User: My target is an EthD domain-containing protein: MPQARLSVFYPAGADETFDHDYYRDVHIPLCEKLWKPADVRVDRGASGPHVAAVHITFSSREALDTALASEATAQITGDVKNYTTIVPVLQISDVVV

My starting binder is a nanobody: EVQVVESGGGLVQPGGSLRLSCAASGFSRSIGQFNIGWYRQAPGNQHERVAIITFYGYTQYPDSVKGRFTISRDNAKNTGYLQMNSLKSEDTAVYYCAAELFFSPDRDYWGQGTQVTVSS

This is the structural model for those sequences.
Amino acid sequence: MPQARLSVFYPAGADETFDHDYYRDVHIPLCEKLWKPADVRVDRGASGPHVAAVHITFSSREALDTALASEATAQITGDVKNYTTIVPVLQISDVVV
Amino acid sequence: EVQVVESGGGLVQPGGSLRLSCAASGFSRSIGQFNIGWYRQAPGNQHERVAIITFYGYTQYPDSVKGRFTISRDNAKNTGYLQMNSLKSEDTAVYYCAAELFFSPDRDYWGQGTQVTVSS
């Protein structure tokens, strides 16, 4: 069964803020602890439209769906206001390679 | 700003069917970034959620409508749907669609409602 990935992109905006230290040191560890994904890769934007992104890989689509539907999700999504004003863009993907 | 508009309500006899639509507009992103919920309110009652479909495709229904109502979405058309079959008089209500943000608490977008009346 292919792995599945949730990608979260944070577009740059003129009056938007993003706290990279909180994201790396608080929010991402919360996601790892509560969702228990197979892999997490966090990007700080260097060039392009996004100031940050994360790619959270689960062992299957079912594992991804179960994690997103869990009670932990309310705590994780509720933490977003603590590090950014940006409304992120979400992508769910099957991992091909 | 995302706006949602319901349509498809009307008068139908018991045992009949209706298909409600929830059209989104004014947002640069696909409605696929949102969970879509259908709610209803009869006079004197609180809102009751009758269906939800998450942005990742999970659906849930309360026992009162399970097996009779089906929620779906067409993200390319920025539209959600509620198929209501085997309608009963107790399904009479104003039906509301909500587009619910996954990552931003309390940023829900609600329609104005569409009346469904199930009567002989």
């Amino acid at each position: 069964m292919p792995q599945a990935r949730l990608s979260v992109f944070y577009p740059a905006g003129a009056d938007e803020t993003f706290d990279h230290d909180y994201y790396r040191d608080v929010h991402i560890p919360l996601c790892e602890k509560l969702w228990k994904p197979a892999d997490v890769r966090v990007d700080r934007g260097a060039s392009g439209p996004h100031v940050a992104a994360v790619h959270i890989t689960f062992s299957s689509r079912e594992a991804l769906d179960t994690a997103l539907a869990s009670e932990a999700t309310a705590q994780i999504t509720g933490d977003v206001k603590n590090y950014t004003t940006i409304v992120p863009v979400l992508q769910i993907s099957d991992v091909v390679v | 700003e995302v706006q949602v508009v319901e349509s498809g309500g009307g008068l139908v006899q018991p045992g009949g069917s209706l298909r409600l639509s929830c059209a989104a507009s004014g947002f640069s992103r696909s409605i696929g970034q949102f969970n879509i919920g259908w709610y209803r309110q009869a006079p004197g009652n609180q809102h009751e959620r009758v269906a939800i479909i998450t942005f990742y495709g999970y659906t849930q229904y309360p026992d009162s409508v399970k097996g009779r109502f089906t929620i779906s979405r067409d993200n390319a058309k920025n539209t959600g749907y509620l198929q209501m079959n085997s309608l009963k008089s107790e399904d009479t209500a104003v039906y509301y669609c909500a587009a619910e943000l996954f990552f931003s608490p309390d940023r829900d977008y609600w329609g104005q409602g569409t009346q469904v009346t199930v009567s002989s």

What is the site like?

Advisor: It combines target helices, bearing D65, L68, A69 and T77, with hydrophobic strand residues such as V8, L90 and I92. Nanobody positions are numbered sequentially, not by an antibody scheme. All structures and outcomes here are computed, not measured.

User: The first design changes Y to F at position 56 in CDR2 and, in CDR3, F to Y at 102, F to E at 103 and S to T at 104. On the target, Y56 meets R61, D65, L68, A69 and I92, both phenylalanines touch L90, and S104 grazes V87. Would it bind better or worse?

Advisor: Far worse, by prediction. No reliable pose emerges, and no single mutation can be blamed. The starting nanobody remains the template, the best design so far.

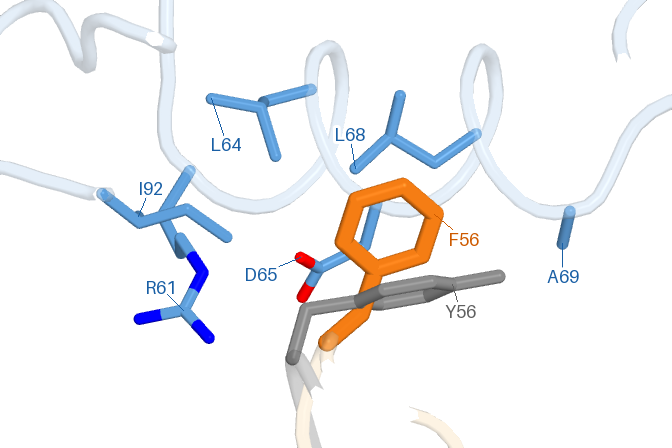
Y to F at position 56, overlaid on the earlier pose, with the old side chain gray, the new orange, and target residues including D65 and L68 blue. In every panel, a dashed line is a polar contact in that particular model; the text follows the consensus of the predictions, so the two can differ.

User: In CDR1, R29 touches target V87 and V89, while N35 has no steady partner. How do R to F at position 29 and N to F at 35 affect the favourability of binding?

Advisor: Predicted favourability goes up, making this the template. The pose shifts: F29 has no lasting contact, F35 rests against target L68, and binder R49 and Y56 gain hydrogen bonds to target A69 and D65, respectively. Covering L68 may help, though neither mutation is tested alone.

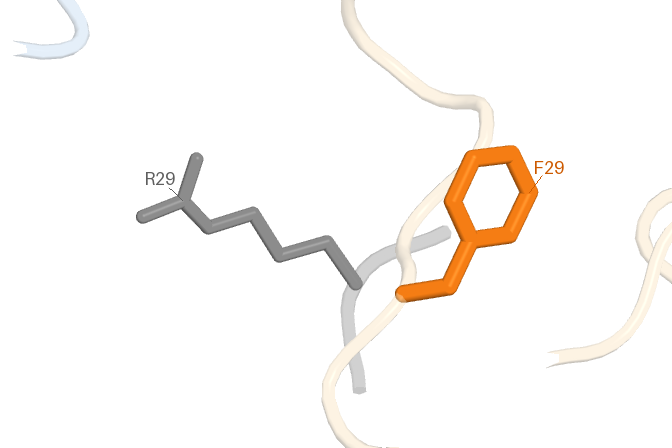
R to F at position 29, with the old binder overlaid on the new pose and no target residue close enough to draw.

User: Is binding preserved with L to I at position 101 and F to E at 102? L101 grazes target T77, and F102 nestles among target L6, W35, L68, T73 and L90.

Advisor: No, predicted binding is greatly reduced. I101 brushes target V87, and E102 keeps only L90. A charge probably suits this greasy patch poorly.

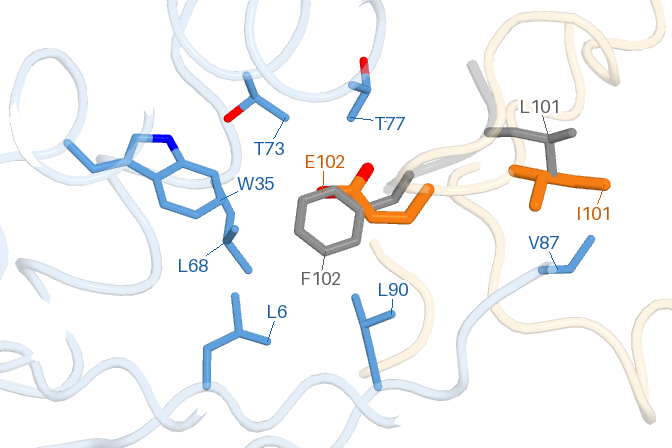
F to E at position 102 and L to I at 101, with target W35, L68, V87 and L90.

User: Is F to E at position 35, the ring against target L68, favourable?

Advisor: No, it is predicted to be strongly unfavourable. E35 finds no steady partner and the pose shifts, suggesting that target L68 prefers a nonpolar neighbour.

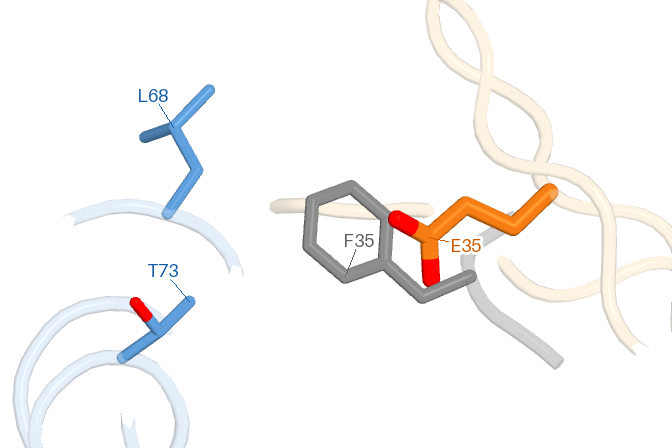
F to E at position 35, with target L68 and T73.

User: Y58 in CDR2 lies against target D65 and A69, while R107 in CDR3 has no stable contact. Is Y to M at position 58 with R to K at 107 better or worse?

Advisor: Much worse than the template in the prediction. Losing the tyrosine may matter, but there is no dependable pose to explain it.

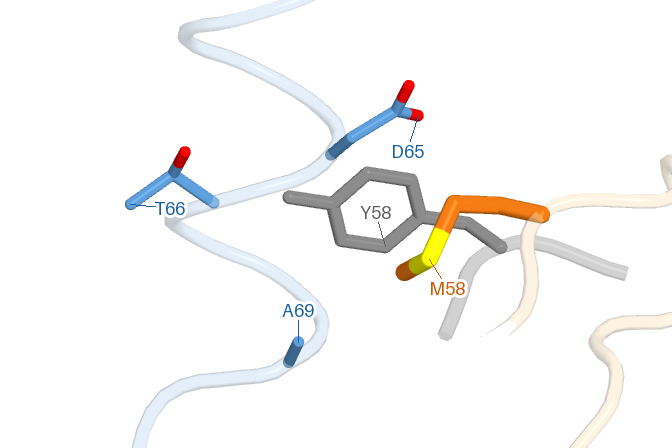
Y to M at position 58, with target D65, T66 and A69.

User: What happens to favourability with F to V at position 35, F to E at 55, F to L at 102 and F to S at 103? Together these rings cover target residues including V8, W35, L68, L90 and I92.

Advisor: Computed favourability drops steeply, with no convincing pose. Removing so much hydrophobic surface is a plausible cause, though individual effects are hidden.

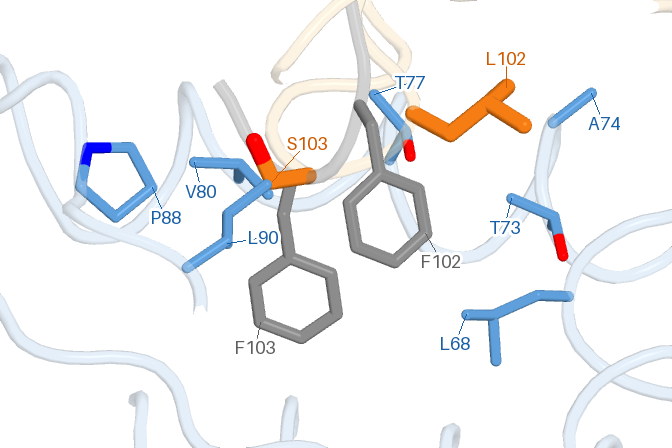
F to S at position 103 and F to L at 102, overlaid on the earlier pose by target L68, T77 and L90.

User: Does binding hold with F to R at position 29, F to N at 35, Q to E at 60 and R to Y at 107? Only F35 and Q60 have steady partners, target L68 and A69 respectively.

Advisor: No, it is predicted to weaken. R29 hydrogen-bonds to the target backbone at V87 and P88, but N35, E60 and Y107 make no lasting contact. Restoring the arginine apparently cannot offset the losses.

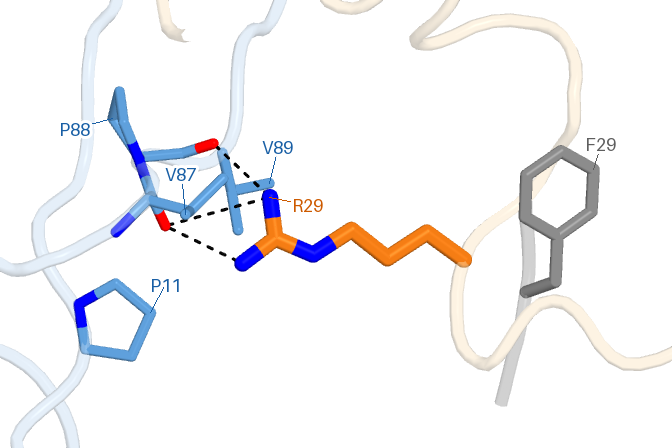
F to R at position 29, with the old binder overlaid on the new pose by target V87 and P88.

User: Y56 hydrogen-bonds to target D65 and touches L68 and I92. Is Y to L at position 56 favourable?

Advisor: No, it is modelled as highly unfavourable, without a reliable pose. Leucine's side chain cannot hydrogen-bond, which may be the problem.

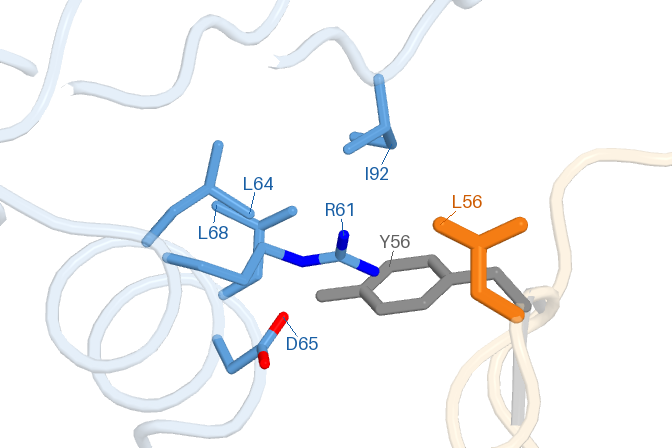
Y to L at position 56, overlaid on the earlier pose by target D65, L68 and I92.

User: Would Y to I at position 56, replacing that same tyrosine, bind better or worse than the template?

Advisor: Far worse, again by prediction and with no trustworthy pose. A purely aliphatic side chain seems insufficient beside target D65.

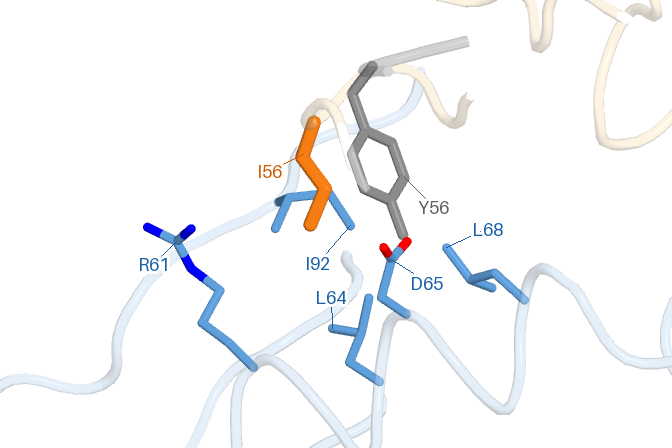
Y to I at position 56, with target D65, L68 and I92.

User: F55 in CDR2 sits on target L90 and I92. How does F to G at position 55 affect favourability?

Advisor: It is expected to fall sharply. G55 loses both contacts, and binder Y56 loses its bond to target D65. Glycine probably leaves a gap and loosens the loop.

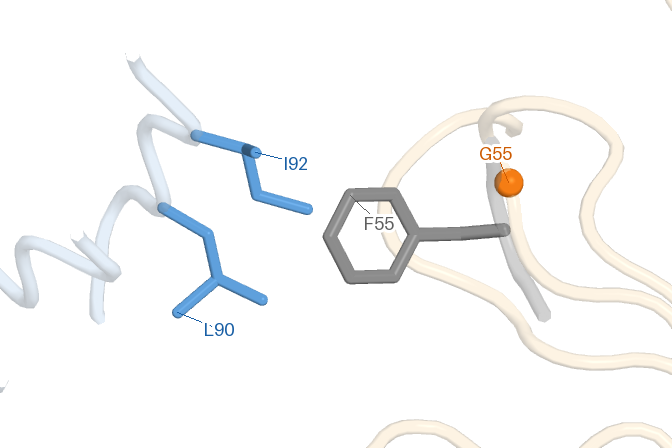
F to G at position 55, with target L90 and I92.

User: Is binding preserved with F to L at position 102 alone? That ring contacts target L6, W35, L68, T73 and L90.

Advisor: Preserved and improved, the prediction says, so this becomes the template. L102 keeps target L68 and T73, and in a shifted pose binder T54 hydrogen-bonds to target D65. A smaller hydrophobe may let the loops settle more comfortably.

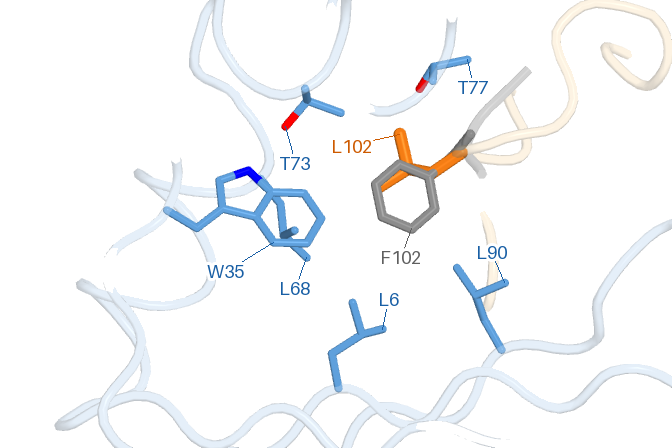
F to L at position 102, with target W35, L68 and T73.

User: F55 now touches target L68 and I92, with its backbone bonded to D65. Is V in place of F at position 55 a favourable change?

Advisor: No, predicted binding is far poorer, and the pose is uncertain. Valine is hydrophobic but perhaps too short.

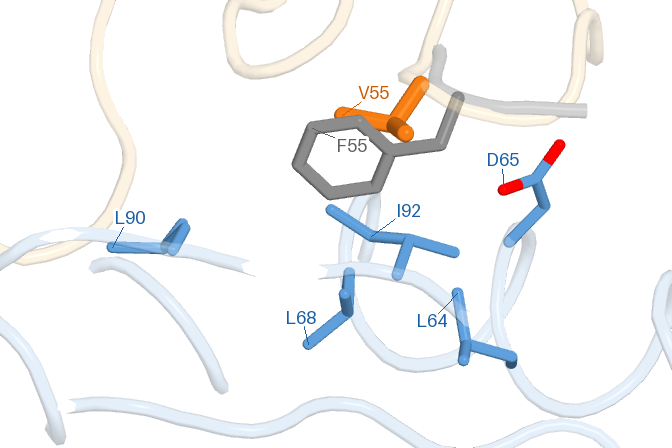
F to V at position 55, overlaid on the earlier pose by target L68 and I92.

User: Y56 now lies along target A4, R61, L64 and I92, hydrogen-bonding to D65, S93 and D94. Is Y to L at position 56 better or worse on this template?

Advisor: Much worse, as modelled. L56 retains only target I92, again suggesting that this position needs a polar group.

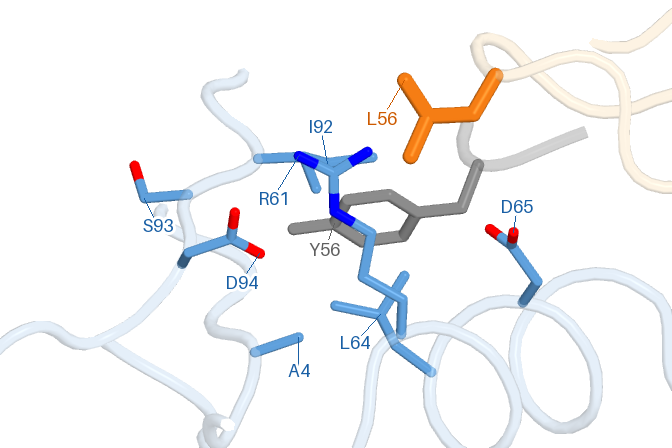
Y to L at position 56, with target D65, I92, S93 and D94.

User: F103 contacts target L6, V8, W35, I76 and L90. What does F to E at position 103 do to favourability?

Advisor: Computed favourability plunges, and no credible pose remains. Burying a carboxylate among those hydrophobic residues is probably costly.

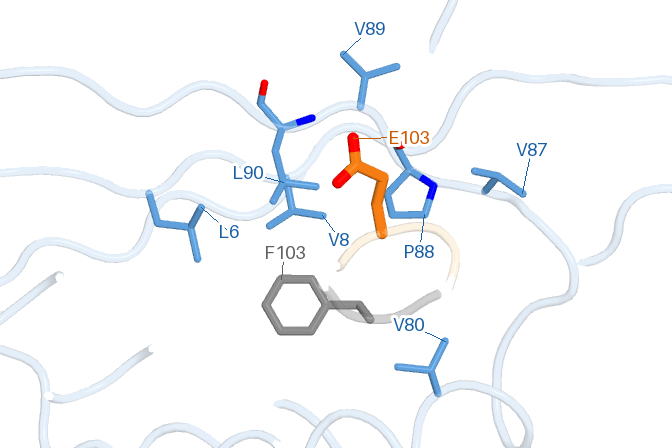
F to E at position 103, overlaid on the earlier pose by target L6, V8 and L90.

User: Is binding preserved with G to S at position 32, Y to N at 56, F to L at 103 and R to Y at 107? G32 in CDR1 grazes target I92, R107 now touches target V87, and both rings sit as just described.

Advisor: Preserved and greatly improved in the prediction, giving a new template. The pose shifts, and S32 has no steady partner. N56 hydrogen-bonds to target D65, L103 meets target V8 and V80 while its backbone bonds to T77, and Y107 rests on target V87. Binder Y58 also gains a bond to target T66. Smaller residues that keep 56 polar and 103 hydrophobic may fit better, but the credit cannot be divided.

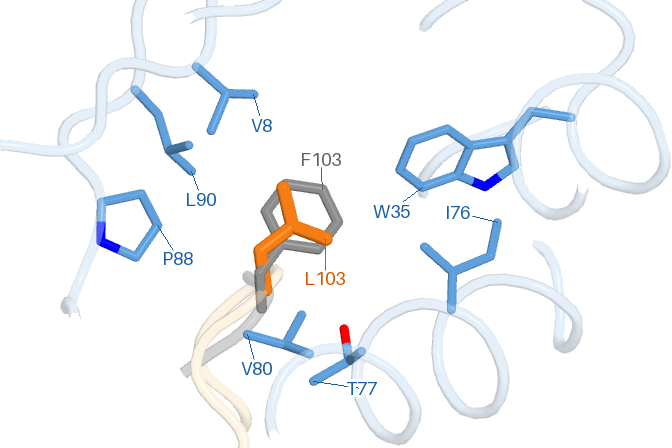
F to L at position 103, with target V8, T77 and V80.

User: Is Y to K at position 58 favourable? The tyrosine lies across target D65, T66 and A69.

Advisor: No, it is predicted to be very unfavourable. K58 forms a salt bridge with target E62 and still touches D65, but loses T66 and A69. The ion pair seemingly cannot replace the ring's packing and hydrogen bond.

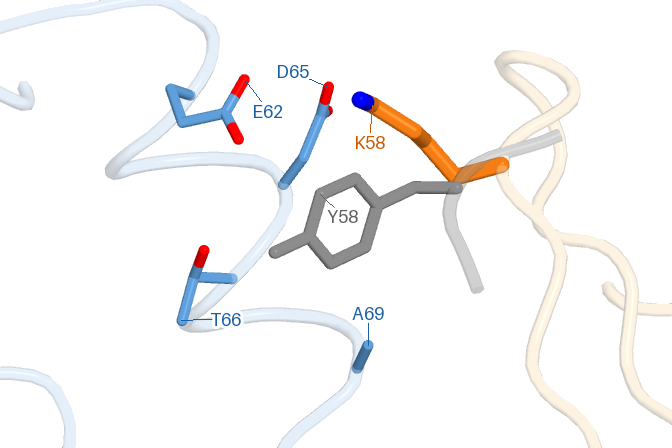
Y to K at position 58, with target E62, D65, T66 and A69.

User: N56 bonds to target D65, and Q60 in CDR2 touches target A69. Would N to Y at position 56 with Q to N at 60 bind better or worse?

Advisor: Far worse, by prediction. Y56 regains its broad contacts, including target S93 and D94, but N60 loses target A69 and binder Y58 loses target T66. The larger residue may draw CDR2 away from a better fit on the helix, though shortening residue 60 could also be responsible.

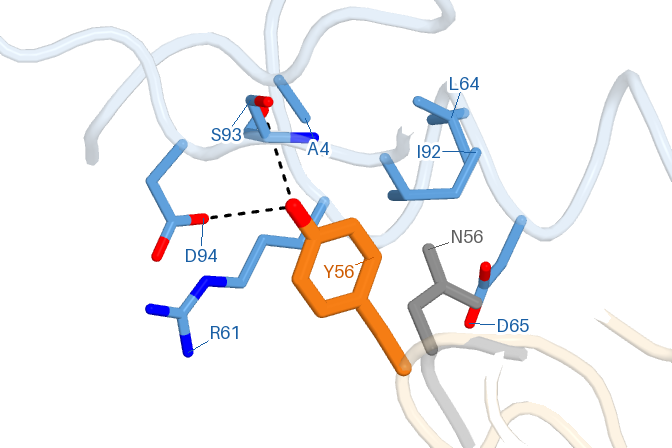
N to Y at position 56, with the old binder overlaid on the new pose by target D65, S93 and D94.

User: Which design is best overall?

Advisor: The best, predicted to bind far better than the start, is: EVQVVESGGGLVQPGGSLRLSCAASGFSFSISQFFIGWYRQAPGNQHERVAIITFNGYTQYPDSVKGRFTISRDNAKNTGYLQMNSLKSEDTAVYYCAAELLLSPDYDYWGQGTQVTVSS

It carries F29, S32, F35, N56, L102, L103 and Y107, and its interface is modelled with confidence.

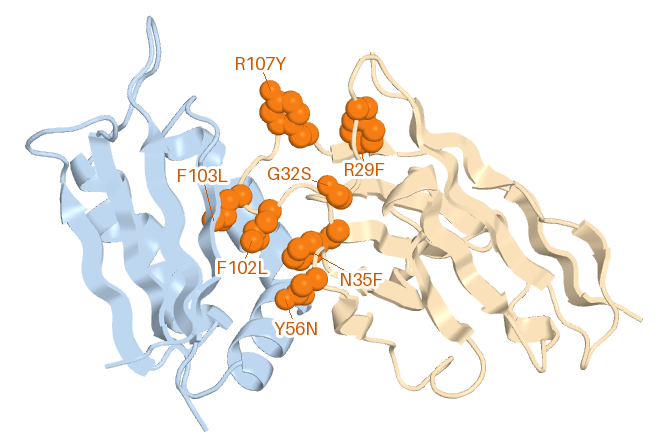
The final complex, with the target pale blue, the binder pale orange and side chains that differ from the start as orange spheres.

User: What does this target want from a binder?

Advisor: The predictions favour hydrophobic side chains over its nonpolar surface: binder F35 on target L68, F55 on target I92, L102 among target W35, L68 and L90, and L103 by target V8 and V80. Size matters locally, since leucine beats phenylalanine at 102 while valine and glycine fall well short at 55.

Along the helix, they favour hydrogen bonding with close packing: binder N56 to target D65, Y58 to target T66, and binder T54, Q60 and framework R49 around target A69.

They argue against glutamate at the hydrophobic positions, leucine or isoleucine at 56, and lysine at 58, even when it adds a salt bridge.